Side-chain substitutions in a minibinder against a Patescibacteria four-helix bundle protein

The site on this four-helix bundle protein from the Patescibacteria group poses a problem of mixed chemistry. A binder must cover a long stretch of aromatic and aliphatic side chains while accommodating the charged residues and exposed backbone around it. All structures and binding effects described here were model predictions, and none was an experimental finding.

Target sequence: MVITSGGYKTLPFFKQSIIIHDFTVEFCKLYIEIYSRTKDQMEQAARSGKQNIAEGYLQKSLEARIKLLGVARGSLEELLNDYLDFLRQKNMILWGKDSSESRKVRSLVYNSVSLKK

Starting 75-residue binder: MDKEVKKLLYVFVELFEILTGNPKKSKKFFKEVVKLIPSGDSEEEQKENLVNFLVEFVEIFQEALEEEEEEEEEE

Predicted starting complex, target first:
């Protein structure tokens, strides 16, 4: 028996996955060719990340949940690579990991969102 | 600010407000993010900064998932 059938919906992880999925859908509408495999792949990766988090928290087994969270993380890696490819193919610059921009974004997100329950 | 970049930023901010349940936090967040995408920059530079912001957001999320997996393994 699952502890709560809808409890995952309040998790910051799940809410973050909704943001990423919905943003990616709009991003593809504006910037990715309408019938391209890239568009389908990006939207599917974002959706898969969201869906695997939801499924993981419906599992009774801790091992099954950890496995599905790992699948979700892998889907997000695929999506991340697609956004990185967009930057590279457009000759755009990725912020450095220690850049002031990167540090500012990380500070803003951590101060505004609890990513752990 | 470029119209399409602005549209995407608003999508993000509206979803962020839903996430936090806090309009004051969302407005503060939006104000700070806008500073990362100067309206005086070209459309391409604004797009570059918006996508970079998203890349950081996805990376932070991946790190949080990895930490959750590790904590549950220790239970």
């Amino acid at each position: 028996m699952v502890i709560t059938s809808g409890g995952y919906k309040t998790l910051p992880f799940f809410k973050q996955s909704i943001i990423i999925h919905d943003f990616t859908v709009e991003f593809c509408k504006l910037y990715i060719e309408i019938y391209s495999r890239t568009k389908d792949q990006m939207e599917q990766a974002a959706r898969s990340g969201k869906q695997n988090i939801a499924e993981g928290y419906l599992q009774k087994s801790l091992e099954a949940r950890i496995k599905l969270l790992g699948v979700a993380r892998g889907s997000l890696e695929e999506l991340l690579n697609d956004y990185l490819d967009f930057l590279r193919q457009k000759n755009m610059i990725l912020w450095g990991k220690d850049s002031s921009e990167s540090r500012k974004v990380r500070s803003l997100v951590y101060n505004s969102v609890s990513l752990k329950k | 600010m470029d119209k399409e970049v602005k549209k995407l930023l608003y999508v993000f901010v509206e979803l962020f407000e839903i996430l936090t349940g806090n309009p004051k936090k969302s407005k503060k967040f939006f104000k700070e993010v806008v500073k990362l995408i100067p309206s005086g920059d070209s459309e391409e530079e604004q797009k570059e900064n918006l996508v970079n912001f998203l890349v950081e957001f996805v990376e932070i999320f991946q790190e949080a998932l990895e930490e959750e997996e590790e904590e549950e393994e220790e239970e």

Each trial was compared with the parent sequence, meaning the best design up to that point. Substitutions always refer to the binder.

Trial 1. Glu69→Tyr and Glu71→Gln, in helix 3, left predicted binding about the same and were not kept. Tyr69 lay against target Ile66, Leu69, Gly70 and Arg73 but gave up the salt bridge to Arg73, while Gln71 lost the one to target Lys116. Added packing may have offset the lost charge pairs.

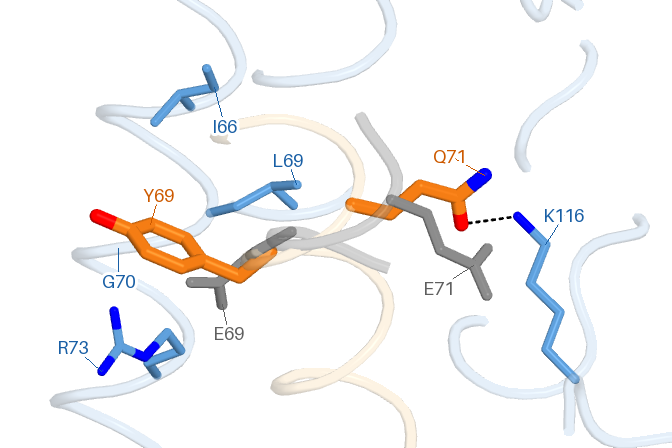
Glu69→Tyr and Glu71→Gln near target Ile66, Leu69, Gly70, Arg73 and Lys116, with old side chains gray, new ones orange and target residues blue. These views use one predicted model apiece and draw its polar contacts as dashes; the text follows the consensus of the predictions, so the two can differ.

Trial 2. With Leu36→Val in helix 2 and Glu63→Asp in helix 3, the design ranked about level, and the parent sequence stood. Val36 stayed against target Lys104 and exchanged Glu101 for Trp95 and Val105. The shorter Asp63 still paired with target Arg106, which may explain its tolerance.

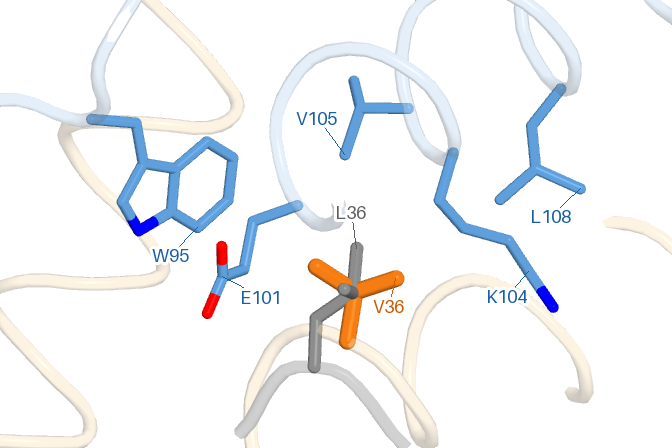
Leu36→Val with target Trp95, Glu101, Lys104, Val105 and Leu108.

Trial 3. Lys7→Ile and Phe16→Met, in helix 1, made no clear difference in silico and were dropped. Position 7 only grazed the target with either side chain. Met16 kept the phenylalanine's contact with target Val113 but not Ser112, suggesting that a flexible hydrophobe could serve at this edge.

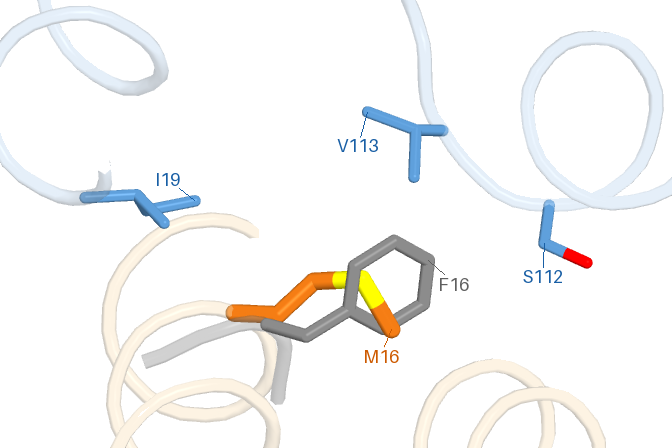
Phe16→Met with target Ile19, Ser112 and Val113.

Trial 4. Glu48→Phe, in helix 3, was predicted to bind far more weakly and was rejected. The glutamate had rested against target loop residues Met92 and Ile93 and hydrogen-bonded to the Ile93 backbone. The ring reached target Leu87 and Met92 but lost Ile93 entirely. Hydrophobic bulk was apparently a poor replacement for that polar anchor.

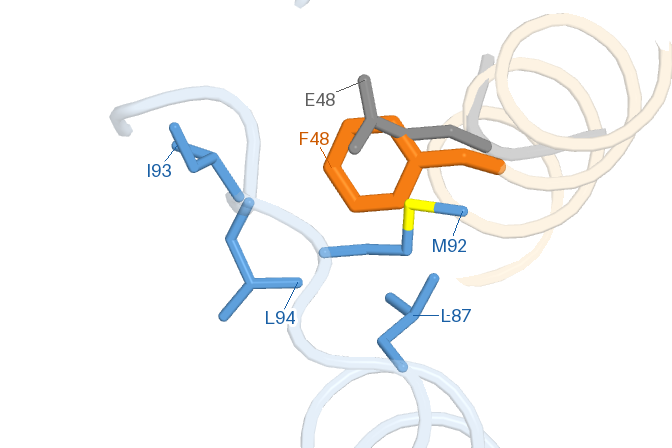
Glu48→Phe with target Leu87, Met92, Ile93 and Leu94.

Trial 5. Glu32→Leu in helix 2, combined with Glu48→Gln, underperformed in silico and was set aside. Leu32 still touched target Leu108 but could not form the salt bridge to Lys104. Gln48 preserved the glutamate's contacts, including the backbone hydrogen bond. The lost charge pair was a plausible cause, though this trial could not separate the substitutions.

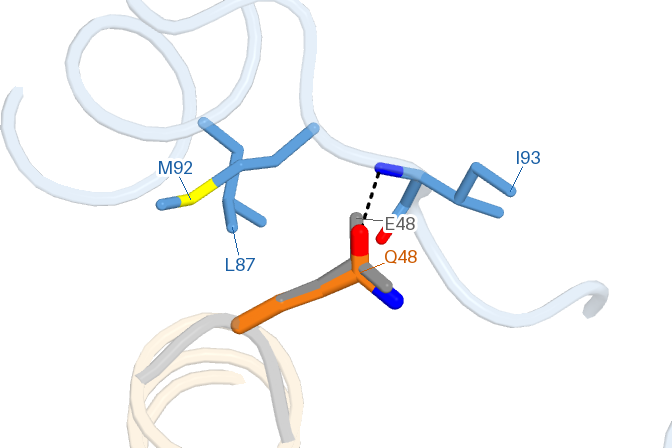
Glu48→Gln with target Leu87, Met92 and Ile93.

Trial 6. Phe12→Tyr in helix 1 and Glu67→Asp in helix 3 were together predicted to weaken binding, and neither was retained. Tyr12 met target Ile19 and Phe23 as before, but brought a hydroxyl to a nonpolar patch. Asp67 lost a marginal contact with target Lys116, and the salt bridge from binder Glu71 to that lysine also disappeared. Either substitution could have been responsible.

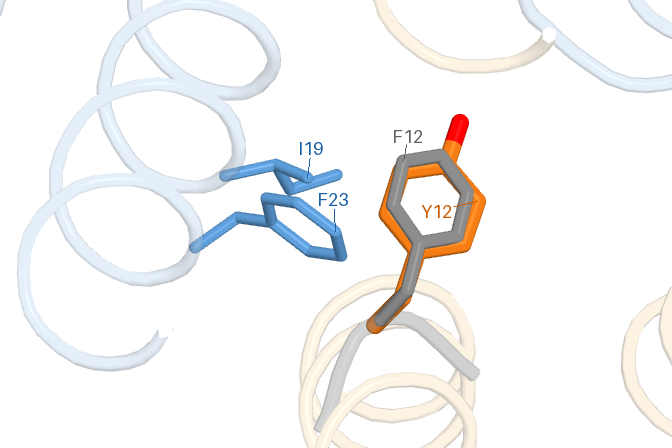
Phe12→Tyr with target Ile19 and Phe23.

Trial 7. Lys47→Arg, in helix 3, ranked about the same and was not adopted. Both residues lay against target Tyr31, Phe86 and Met92, consistent with either long, basic side chain covering this patch.

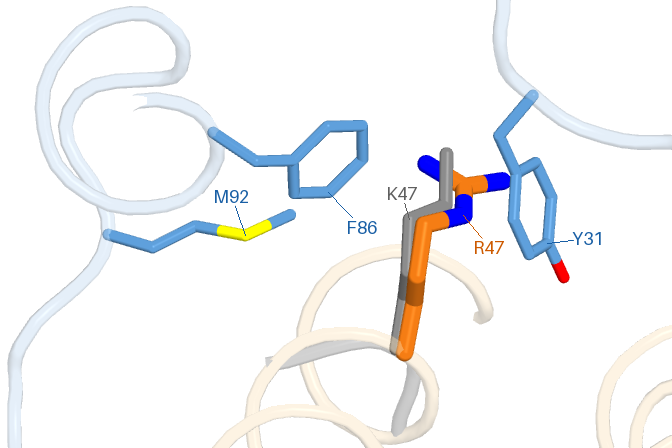
Lys47→Arg with target Tyr31, Phe86 and Met92.

Trial 8. Glu48→Gln alone was predicted to bind more tightly and gave the new parent sequence. Contacts with target Met92 and Ile93 were unchanged, although packing was added elsewhere, including binder Leu36 against target Trp95. A neutral amide may hydrogen-bond to this backbone at a lower desolvation cost than a carboxylate. The result also implicated Glu32→Leu as the liability in trial 5.

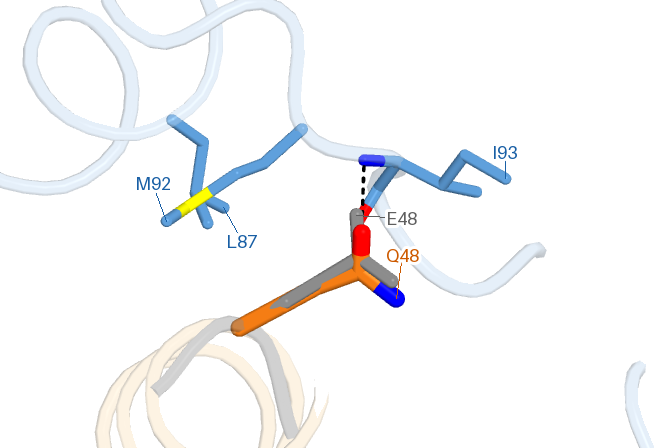
Glu48→Gln with target Leu87, Met92 and Ile93.

Trial 9. The helix 3 pair Glu59→Met and Glu72→Asp ranked worse and was discarded. Met59 stayed against target Leu80 but lost a salt bridge to Lys97. Asp72 kept its packing against target Leu62 and Ile66 and its pairing with Arg65. Removing the charge at position 59 was the likelier cause, although it was not tested alone.

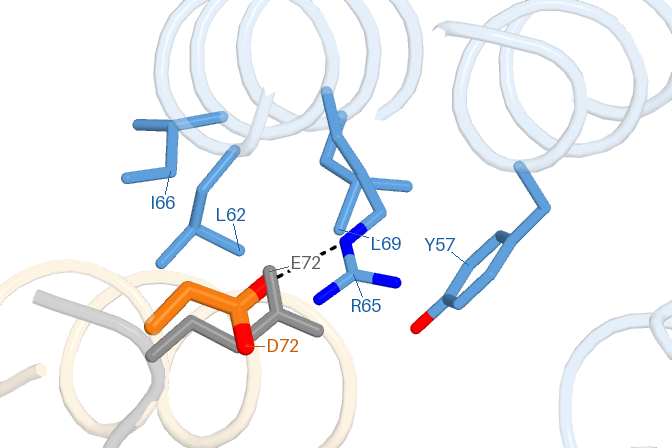
Glu72→Asp with target Tyr57, Leu62, Arg65, Ile66 and Leu69.

Trial 10. Phe12→Leu was predicted to bind worse, so the phenylalanine stayed. Leucine touched target Phe23 but no longer reached Ile19, and neighbouring binder Val11 lost contact with target Glu26. The smaller side chain probably underfilled the patch.

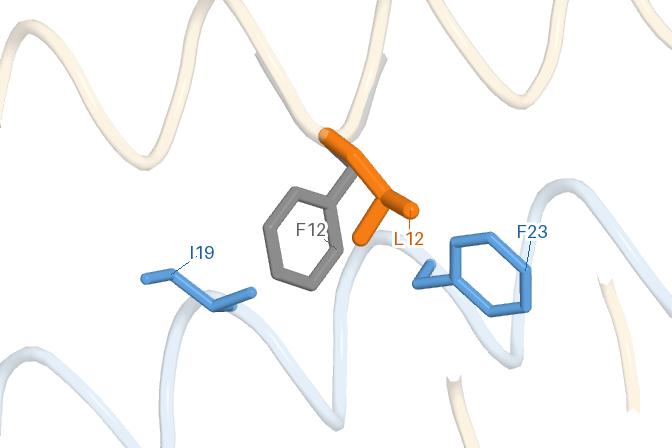
Phe12→Leu with target Ile19 and Phe23.

Trial 11. Val11→Ile in helix 1 and Val58→Leu in helix 3 outperformed the parent sequence in silico, and both were carried forward. Ile11 added target Asp22 to its contact with Glu26, while Leu58 added target Tyr83 to Ile20 and Leu80. Binder Lys7 also gained a salt bridge to target Glu26, though it approached the like-charged Lys29. The slightly larger side chains may have filled spare room, but neither could be credited alone.

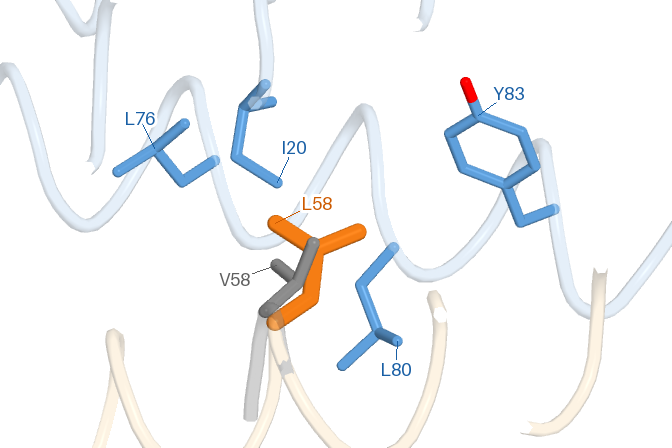
Val58→Leu with target Ile20, Leu76, Leu80 and Tyr83.

Trial 12. Phe29→Met, in helix 2, left predicted binding essentially unchanged and was not kept. Methionine covered target Leu108 and Val109 as the ring had, suggesting that this patch needed nonpolar contact more than aromaticity.

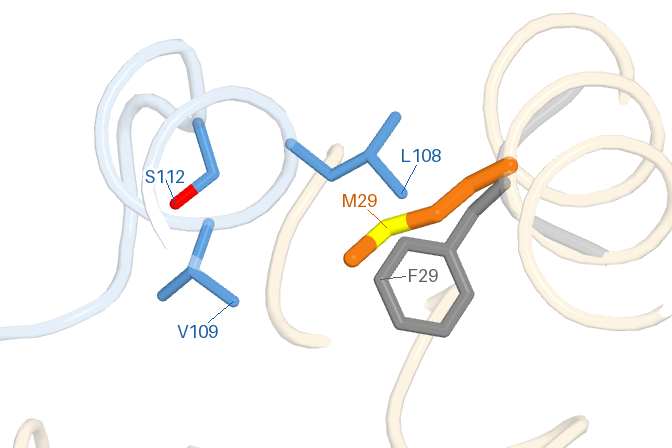
Phe29→Met with target Leu108, Val109 and Ser112.

Trial 13. Phe12→Leu with Thr20→Ser, both in helix 1, was predicted to bind more weakly and was rejected. Leu12 again fell short of target Ile19, and Ser20 only brushed target Ser112, against which threonine had packed. Given trial 10, the leucine could have accounted for the decline.

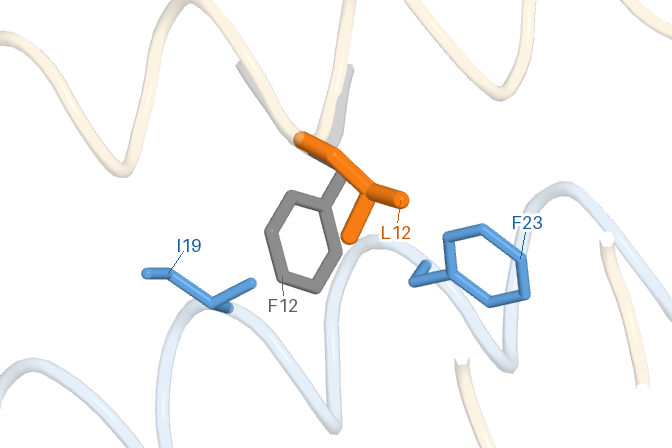
Phe12→Leu with target Ile19 and Phe23.

Trial 14. Phe53→Ile and Val55→Ile, in helix 3, underperformed in silico, leaving the parent sequence in place. Binder Ile53 added target Trp95 to its contact with Val105, and Ile55 extended beyond target Leu80 and Leu84 to Tyr83, Leu87 and Leu94. These gains did not explain the outcome. Crowding was possible, since packing was lost elsewhere, including binder Glu56 against target Trp95.

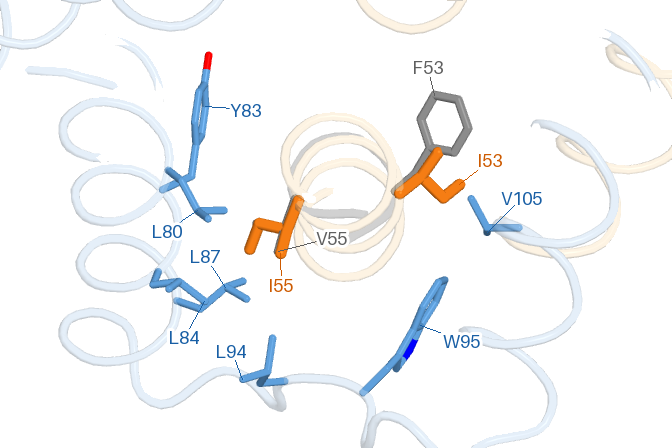
Val55→Ile and Phe53→Ile with target Leu80, Tyr83, Leu84, Leu87, Leu94, Trp95 and Val105.

Trial 15. Phe61→Leu, in helix 3, ranked worse and was not retained. The ring had occupied a pocket formed by target Phe13, Gln16, Ser17, Ile20, Ile53 and Leu76. Leucine lost contact with target Ile53, suggesting that the pocket favored the larger aromatic residue.

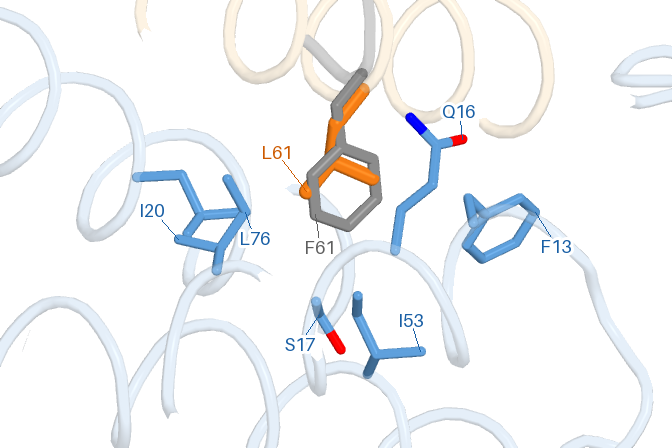
Phe61→Leu with target Phe13, Gln16, Ser17, Ile20, Ile53 and Leu76.

Trial 16. Lys28→Glu in helix 2 and Glu75→Gln at the C-terminus were predicted to strengthen binding and were kept. Position 28 had no persistent target contact before or after, and Gln75 gained only a glancing one with target Leu62. The contacts therefore did not explain the improvement.

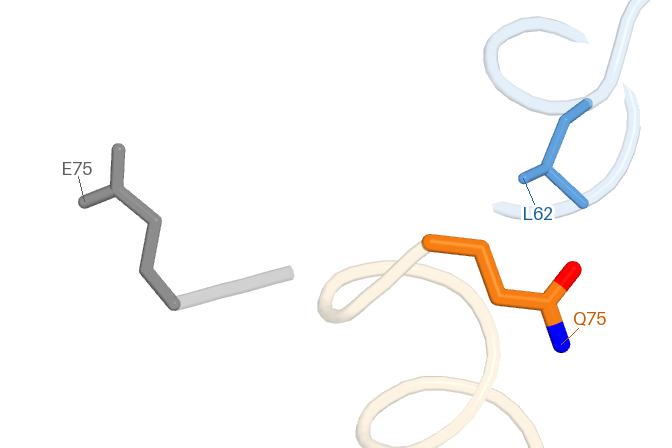
Glu75→Gln near target Leu62, with the old binder laid onto the new pose.

The best design overall came from trial 16 and carried Val11→Ile, Lys28→Glu, Glu48→Gln, Val58→Leu and Glu75→Gln. It ranked far better than the starting binder, and its interface was predicted with confidence.

Final sequence: MDKEVKKLLYIFVELFEILTGNPKKSKEFFKEVVKLIPSGDSEEEQKQNLVNFLVEFLEIFQEALEEEEEEEEEQ

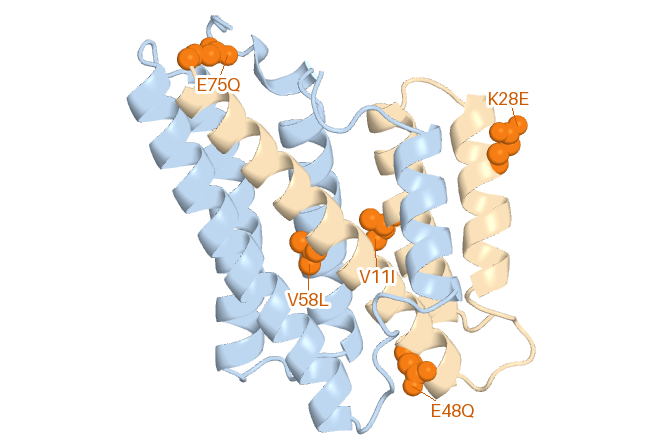
The whole final complex, with the target pale blue, the binder pale orange and side chains that differ from the start as orange spheres.

For this target, the predictions favored a closely fitted hydrophobic core. Binder Phe12 spanned target Ile19 and Phe23, and Phe61 filled the pocket reaching to target Ile53, with leucine ranking worse at both. Slightly larger aliphatic residues at binder positions 11 and 58 were favored as a pair, whereas isoleucines at 53 and 55 were disfavored together despite touching more of the target. Binder Leu8, Val51, Leu54 and Phe57 also lined the interface but were not varied.

Around this core, the predictions favored a neutral hydrogen-bonding side chain at binder position 48, facing the target Ile93 backbone, and strongly disfavored phenylalanine there. They supported keeping binder Glu32 opposite target Lys104 and, less certainly, Glu59 near target Lys97 and Arg106. Binder positions 16, 29, 36, 47 and 63 appeared to tolerate conservative replacements. The main changes to avoid were shrinking the core aromatic residues and trading these polar anchors for hydrophobic side chains.